Substitutions in a minibinder against a Bacillaceae group-specific protein

The target is a group-specific protein from Bacillaceae, or possibly one domain of it, and the starting design is a 78-residue minibinder. All structures and outcomes here come from a predictive model rather than measurement, and real binding may differ.

Target sequence: MKRMMGIVSTVLLAGTMAFSGSNVLVHADTASKPYQVVTPGENNEKPVTVGFDTQKEFESYVKKHPVSPNLTKTFQLSSQIYSTFYYDTDLQGAKFTVNATRNPVVITNFSGTNNDAVSSILTHPFGNYTMIYEHNNAQGRALAIVNNGKYLNLTNISMGDGERTWNDQVSSATVKAN

Starting design: DENIRYEKEPPNLVVSGDKVQVISNEIKYKGENPDVVDEKIEIMPLEKAKEYMREYLETVKGLSEEQKAIIREFISLN

Predicted complex (target, then binder):
């Protein structure tokens, strides 16, 4: 009667299960979470995503894992750090910039035609994260995008609710200088 | 209105293999508040970018000593 070992299966399948001996949960860091960190890939290839259940975990991760210089050589001659937000995918259509801030971090609320209109984002090669939010004032679901000079199509990035992508869902953003 | 001015800053340079992403922008100042209003991104071969930045170093006024040092370092890449 091997079918009576449901305790082990329940522990592993529920994501909250403890396994005998070691209670280490191997959590699948997928786009199914309300708070996510994503690294843009080359030519809009599938980005790497890490997810969190709570805002506290997300903010702790972002604070503890600042964007590091990568192996790509960079030469910064301009003081301005910004990310560019496009109305259409693949960096097409109308666009606007969000300038980075450092202390205090300033949340930009999108208004008028910019609200819920963004379909792709080109990150700056410098600075820390480009943060986007579902609602004004950094409220709701959130995505932290690694600034690496590459872009994302938001149609490819789940909001983690099983229904929506980030396409046309961005209501506020900030770009962190450090 | 009278406090609005436009400036072009030196380009940022991102080297990836034998290519360079040259990121230029124009900045609108309203008082002391900058806003990036015109972004241009060009991808060119490393040697083309070095030639461009060599001419930039020789012709553009107002570069800081730190900016000049960065440009010279870039030009010296192999």
């Amino acid at each position: 009667m091997k079918r009576m070992m449901g305790i082990v299966s329940t522990v592993l399948l529920a994501g909250t299960m403890a396994f005998s001996g070691s209670n280490v949960l191997v959590h699948a860091d997928t786009a199914s979470k309300p708070y996510q960190v994503v690294t843009p890939g080359e030519n809009n290839e599938k980005p790497v995503t890490v997810g969190f259940d709570t805002q506290k975990e997300f903010e702790s991760y972002v604070k503890k894992h600042p964007v590091s210089p990568n192996l790509t050589k960079t030469f910064q001659l301009s003081s301005q750090i910004y990310s560019t937000f496009y109305y259409d995918t693949d960096l097409q259509g109308a666009k606007f910039t969000v300038n980075a801030t450092r202390n205090p971090v300033v949340i930009t609320n999108f208004s008028g035609t910019n609200n819920d209109a963004v379909s792709s984002i080109l990150t700056h090669p410098f600075g820390n994260y480009t943060m986007i939010y579902e609602h004004n004032n950094a409220q709701g679901r959130a995505l932290a995008i690694v600034n690496n000079g590459k872009y994302l199509n938001l149609t490819n990035i789940s909001m983690g609710d099983g229904e929506r992508t980030w396409n046309d869902q961005v209501s506020s953003a900030t770009v962190k200088a450090n | 209105d009278e406090n609005i001015r436009y400036e072009k800053e030196p380009p940022n340079l991102v080297v990836s293999g034998d290519k360079v992403q040259v990121i230029s922008n124009e900045i609108k100042y309203k008082g002391e508040n900058p806003d990036v209003v015109d972004e241009k991104i060009e991808i060119m071969p490393l040697e083309k970018a070095k030639e461009y930045m060599r001419e930039y170093l020789e012709t553009v006024k107002g570069l800081s000593e730190e900016q000049k040092a960065i440009i010279r370092e870039f030009i010296s890449l192999n």

The binder's second strand pairs with a target loop, through backbone hydrogen bonds from Leu13 to target Phe75 and from Val15 to target Lys73. Its second helix rests against target Phe75 and Leu77. Nearby, binder Ile23 touches target Pro125, while binder Asn25, Val36 and Glu39 gather around Tyr82 on a target strand.

Trial 1 makes Ile23Phe and Glu73Met, and the predicted effect is large and positive. Where Ile23 reaches only target Pro125, the phenyl ring also covers Leu122 and Gly149, plausibly burying more nonpolar surface. Binder Met73, in the second helix, largely gives up the glutamate's contact with target Phe75, and binder Glu39 gains a salt bridge to target Lys95. This trial alone cannot divide the credit. Both substitutions are carried forward.

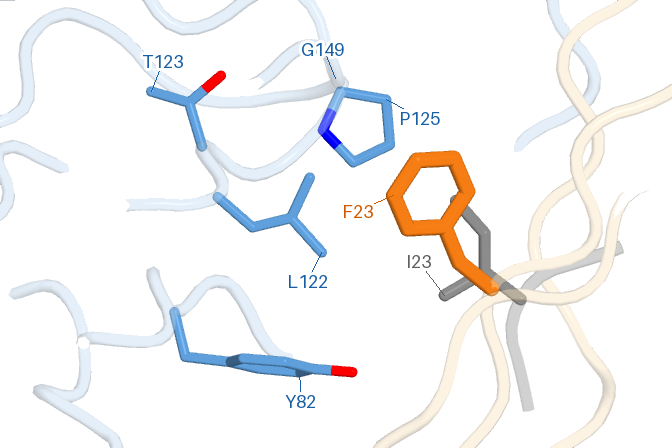
Ile23Phe beside target Leu122, Pro125 and Gly149, with the old side chain gray, the new one orange and target residues blue. Here and below, any dashes link polar atoms that lie close in one sampled model; the text counts only contacts that most of the models share.

Trial 2 adds Ile41Val and Asn78Gln, and the result is expected to be a stronger binder. Valine, on the sixth strand, packs against target Leu122 as isoleucine does, and the binder's last residue has no steady target contact in either form. The contacts do not explain the gain. Both substitutions stay.

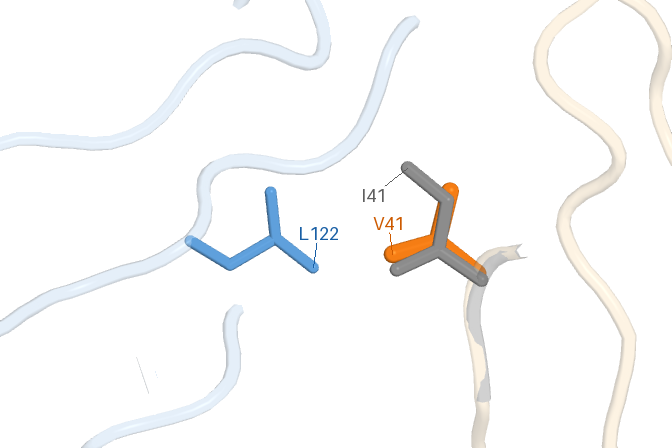
Ile41Val beside target Leu122.

In trial 3, Phe23Met and Ile27Met have a negative predicted effect. Met23 keeps target Pro125 but leaves Gly149 for Tyr82 and His124, while Met27 touches target Gln80 as before. A flexible chain may cover the patch around Pro125 less well than a flat ring, though either substitution could be responsible. Neither is kept.

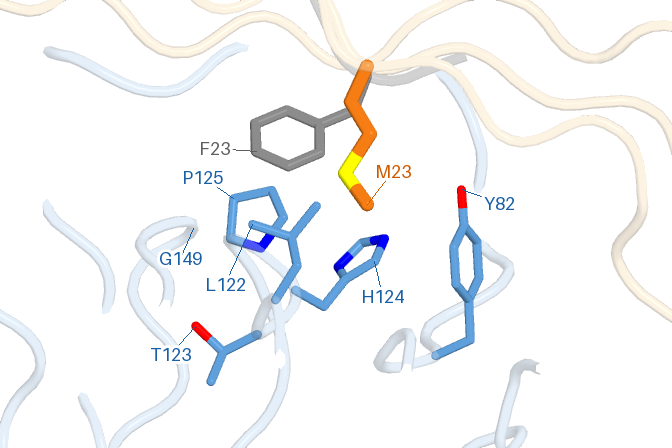
Phe23Met among target Tyr82, His124, Pro125 and Gly149.

Trial 4 makes Ile27Thr alone, giving what is expected to be a stronger binder. Isoleucine, on the fourth strand, lies against target Gln80, whereas threonine only grazes it. Binder Asn25 also loses its hydrogen bond to target Tyr82. Less contact does not account for a gain, though a small polar residue may suit the neighborhood of a glutamine. This becomes the best design so far.

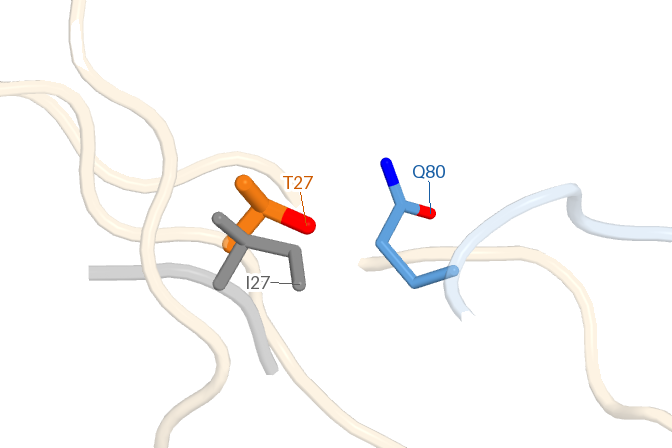
Ile27Thr beside target Gln80.

Trial 5 pairs Val15Leu with Glu39Gln, and the predicted effect is strongly negative. Leu15 keeps the backbone pairing with target Lys73 but no longer packs against Phe75. Neutral Gln39 loses the salt bridge to target Lys95 and the contact with Thr97, while finding a hydrogen bond to Tyr86. Either the lost packing or the lost charge could matter, and both substitutions are dropped.

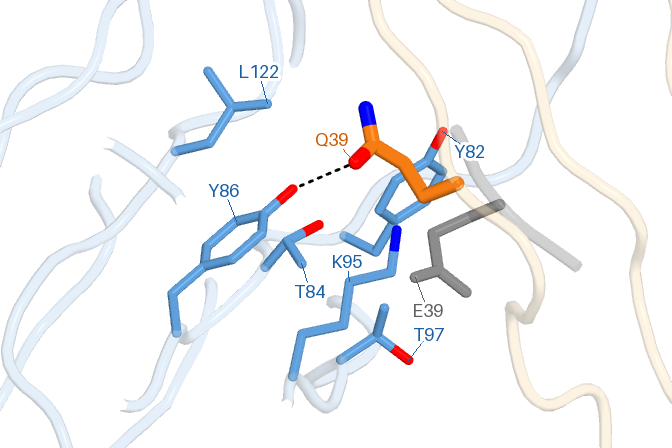
Glu39Gln among target Tyr82, Tyr86, Lys95 and Thr97.

With Val36Ser, trial 6 is expected to yield a much weaker binder. Valine, on the fifth strand, sits against target Gln80, Tyr82 and Asn99, while serine merely brushes Thr97. This spot seems to need a side chain with enough nonpolar bulk to rest on the tyrosine and its neighbors. Valine stays.

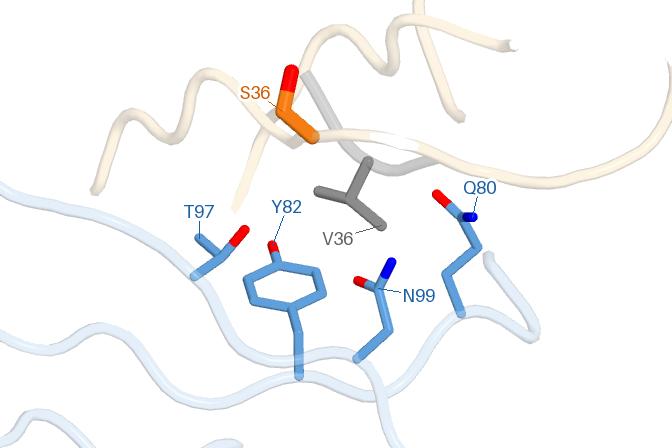
Val36Ser with target Gln80, Tyr82, Thr97 and Asn99.

Trial 7 is Gln21Ile, whose predicted effect is negative. Glutamine, on the third strand, hydrogen-bonds to the backbone of target Gly149. Isoleucine has no polar group to do so and hardly reaches that residue, which probably explains the loss. Glutamine is retained.

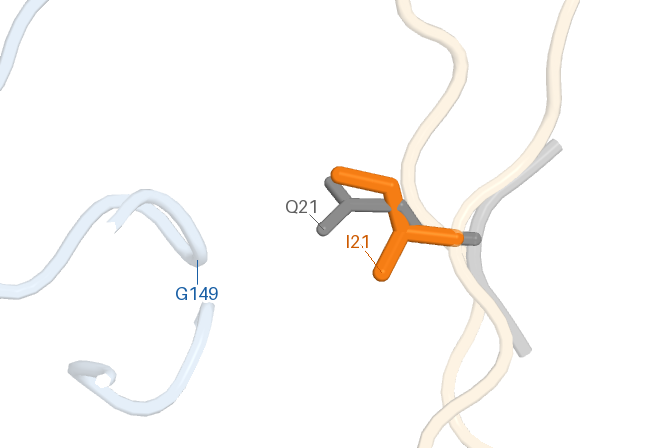
Gln21Ile beside target Gly149.

Trial 8 combines Glu39Asp with Leu77Val, and predicted binding is essentially unchanged. Aspartate keeps the salt bridge and backbone hydrogen bond to target Lys95, trading contact with Thr97 for a hydrogen bond to Thr84. Binder Val77 still touches target Phe75. Binder Pro10 and Asn12 each lose a hydrogen bond to target Ser78, while Glu9 gains one, suggesting that these bonds can rearrange at little cost. The best design so far stands.

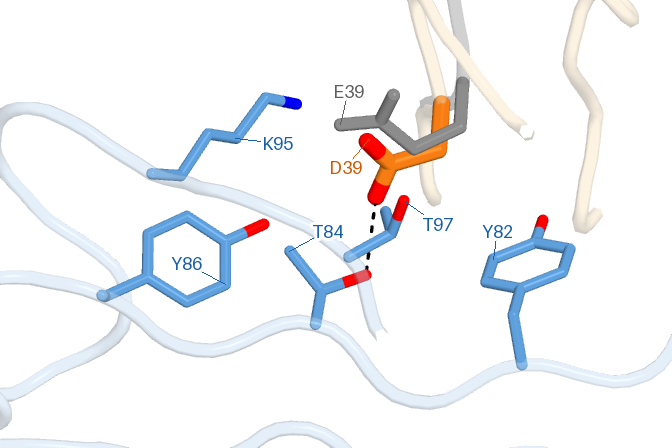
Glu39Asp among target Tyr82, Thr84, Lys95 and Thr97.

Trial 9 makes Phe74Trp, and the variant is expected to be a far weaker binder. Either ring packs against target Phe75 from the second helix, but with tryptophan present, binder Val15 loses its own contact with Phe75. The larger indole may crowd the nonpolar cluster around that target ring. Phenylalanine remains.

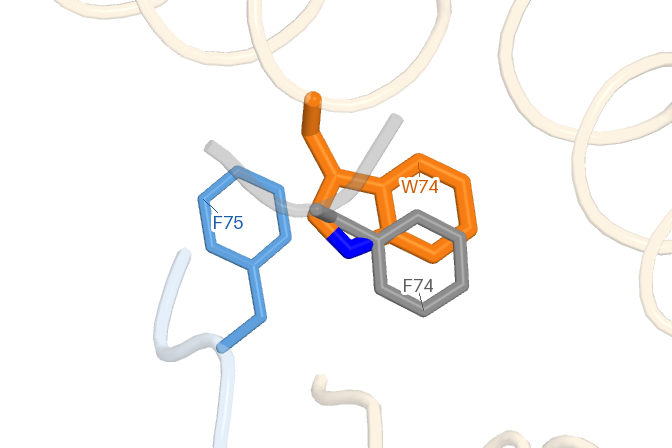
Phe74Trp beside target Phe75.

For Ser16Glu with Phe23Ile in trial 10, the predicted effect is large and negative. Ser16, on the second strand, hydrogen-bonds to target Glu42, whereas glutamate puts a like charge next to it. Ile23 holds on to target Pro125 but loses Leu122 and Gly149. Repulsion and reduced packing are both plausible causes, and the pair is discarded.

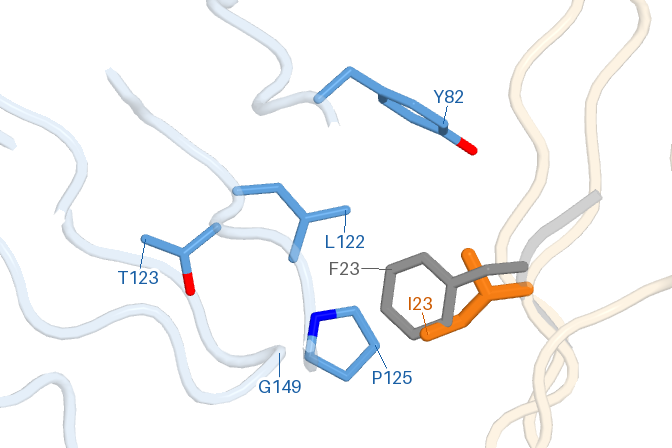
Phe23Ile with target Leu122, Pro125 and Gly149.

Trial 11 brings Phe23Glu and Glu39Ile, for what is expected to be a much weaker binder. Glu23 abandons target Leu122, Pro125 and Gly149 and hydrogen-bonds to Tyr82. Ile39 packs on target Tyr82, Thr84 and Thr97 but cannot form the salt bridge to Lys95. The pair puts a charge by a nonpolar patch and removes one from beside a lysine, and either could be costly. Neither is kept.

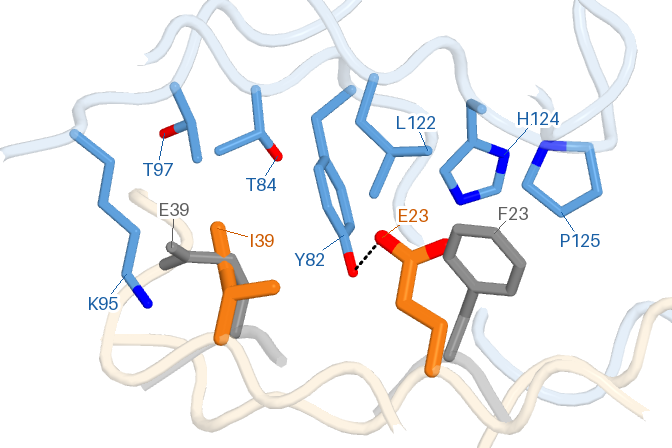
Glu39Ile and Phe23Glu with target Tyr82, Lys95, Leu122 and Pro125.

In trial 12, Pro10Lys and Leu13His have a strongly negative predicted effect. In the best design so far, Pro10 rests on target Leu77 and Ser78, and Leu13 on Phe75. The variant cannot be placed reliably on the target, so its contacts are unknown. Losing a rigid proline or setting a polar ring against Phe75 might unsettle the strand pairing. Both are dropped.

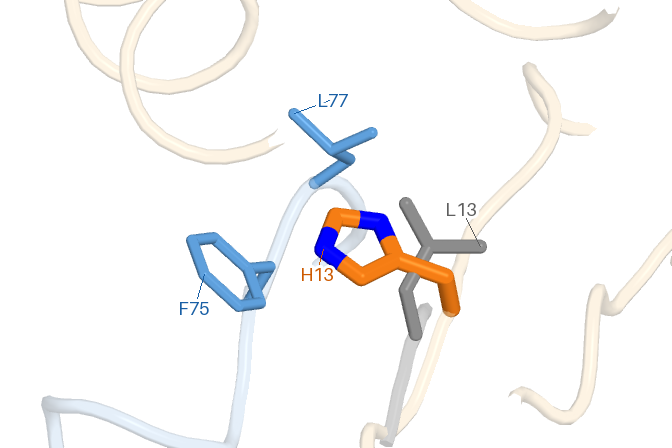
Leu13His near target Phe75 and Leu77, with the variant laid onto the earlier design's pose.

Trial 13 makes Leu13Ile and Val14Ser, and the predicted effect is about neutral. Isoleucine preserves both the backbone pairing and the packing with target Phe75. Ser14 keeps target Pro125 but loses Thr74. Binder Val15 also slips off Phe75, so that loss alone may not explain the declines in trials 5 and 9. The best design so far is unchanged.

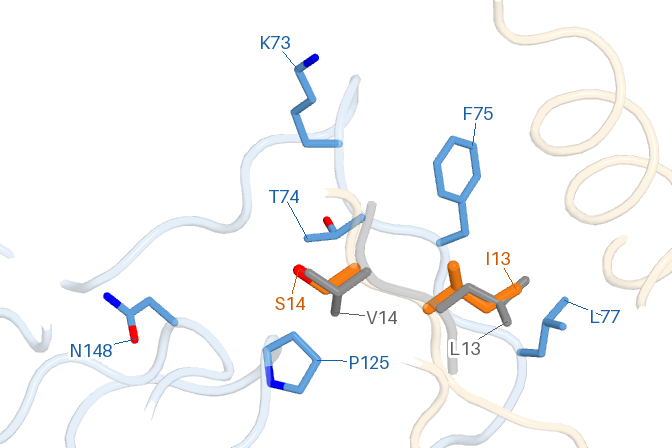
Leu13Ile and Val14Ser with target Thr74, Phe75 and Pro125.

Trial 14 makes Phe23Ile on its own, and this is expected to be a far weaker binder. Contact again shrinks from target Leu122, Pro125 and Gly149 to Pro125 alone. With position 23 isolated, the result supports the ring as a major source of the gain in trial 1. It also means that trial 10 does not establish a penalty for Ser16Glu. Phenylalanine stays.

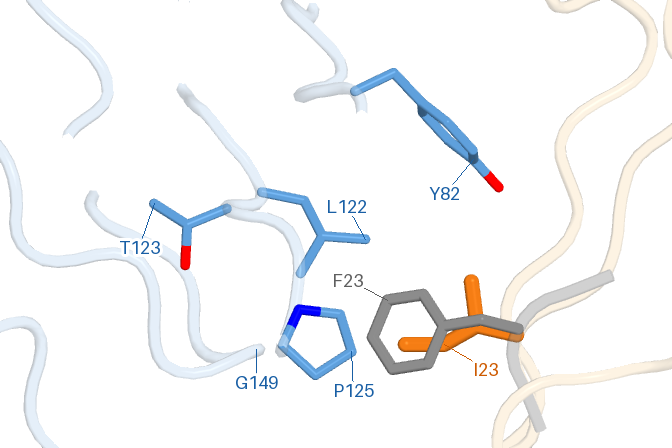
Phe23Ile with target Tyr82, Leu122, Pro125 and Gly149.

Trial 15 pairs Leu13Ala with Asp35Arg, and the predicted effect is negative. Alanine maintains the backbone pairing with target Phe75 but is too short to pack against it. Arg35, on the fifth strand, loses aspartate's hydrogen bond to target Asn99 and scarcely touches it. Either loss could contribute, and neither substitution is carried forward.

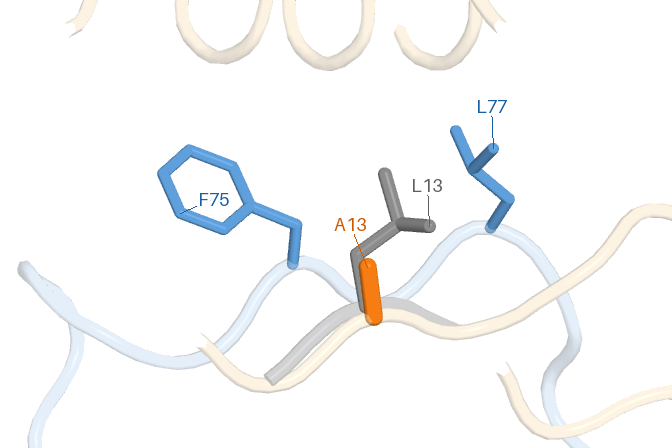
Leu13Ala near target Phe75 and Leu77.

With Pro11Leu and Ile70Val, trial 16 gives a design expected to be a much weaker binder. Pro11, in a loop, only skims target Phe75 and Leu77, whereas Leu11 forms backbone hydrogen bonds with target Leu77 and Ser78 and packs on Ser78 and Tyr82. Binder Pro10 loses its hold on Ser78, and Asn12 its bond to the target's Leu77 backbone. Val70 keeps isoleucine's partners, target Phe75 and Leu77. The loop appears to rearrange, and its new contacts may not repay the old ones, though the smaller helix residue could also matter. Both are dropped.

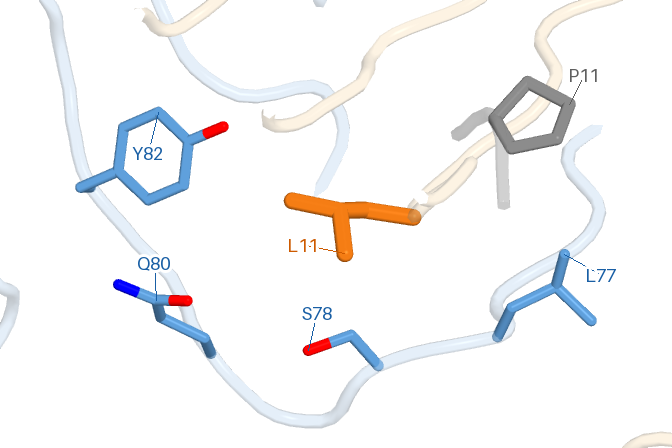
Pro11Leu near target Leu77, Ser78 and Tyr82, with the old binder laid onto the new pose.

The best design overall comes from trial 4 and carries Ile23Phe, Ile27Thr, Ile41Val, Glu73Met and Asn78Gln. It is expected to be a much stronger binder than the start, and its interface is predicted with confidence.

Final design: DENIRYEKEPPNLVVSGDKVQVFSNETKYKGENPDVVDEKVEIMPLEKAKEYMREYLETVKGLSEEQKAIIRMFISLQ

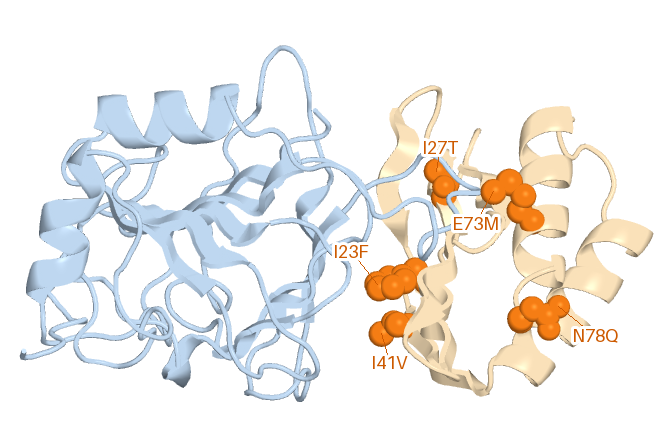
The final complex, with the target pale blue, the binder pale orange and the side chains that differ from the start as orange spheres.

Against this target, the predictions favor a binder strand paired with the backbone at Lys73 and Phe75, with nonpolar side chains around target Phe75 and Leu77. Binder position 13 accepts leucine or isoleucine, and position 74 prefers phenylalanine to tryptophan. Single substitutions also support phenylalanine at binder position 23 over target Leu122, Pro125 and Gly149, valine at 36 against target Tyr82, glutamine at 21 bonding to the Gly149 backbone, and threonine rather than isoleucine at 27. Paired substitutions suggest, less firmly, keeping an acid at binder position 39 for target Lys95, aspartate at 35 for target Asn99, valine at 15 and the prolines at 10 and 11. The predictions disfavor giving up the ring at 23, shrinking 36 to serine, removing the polar group at 21 and enlarging the ring at 74.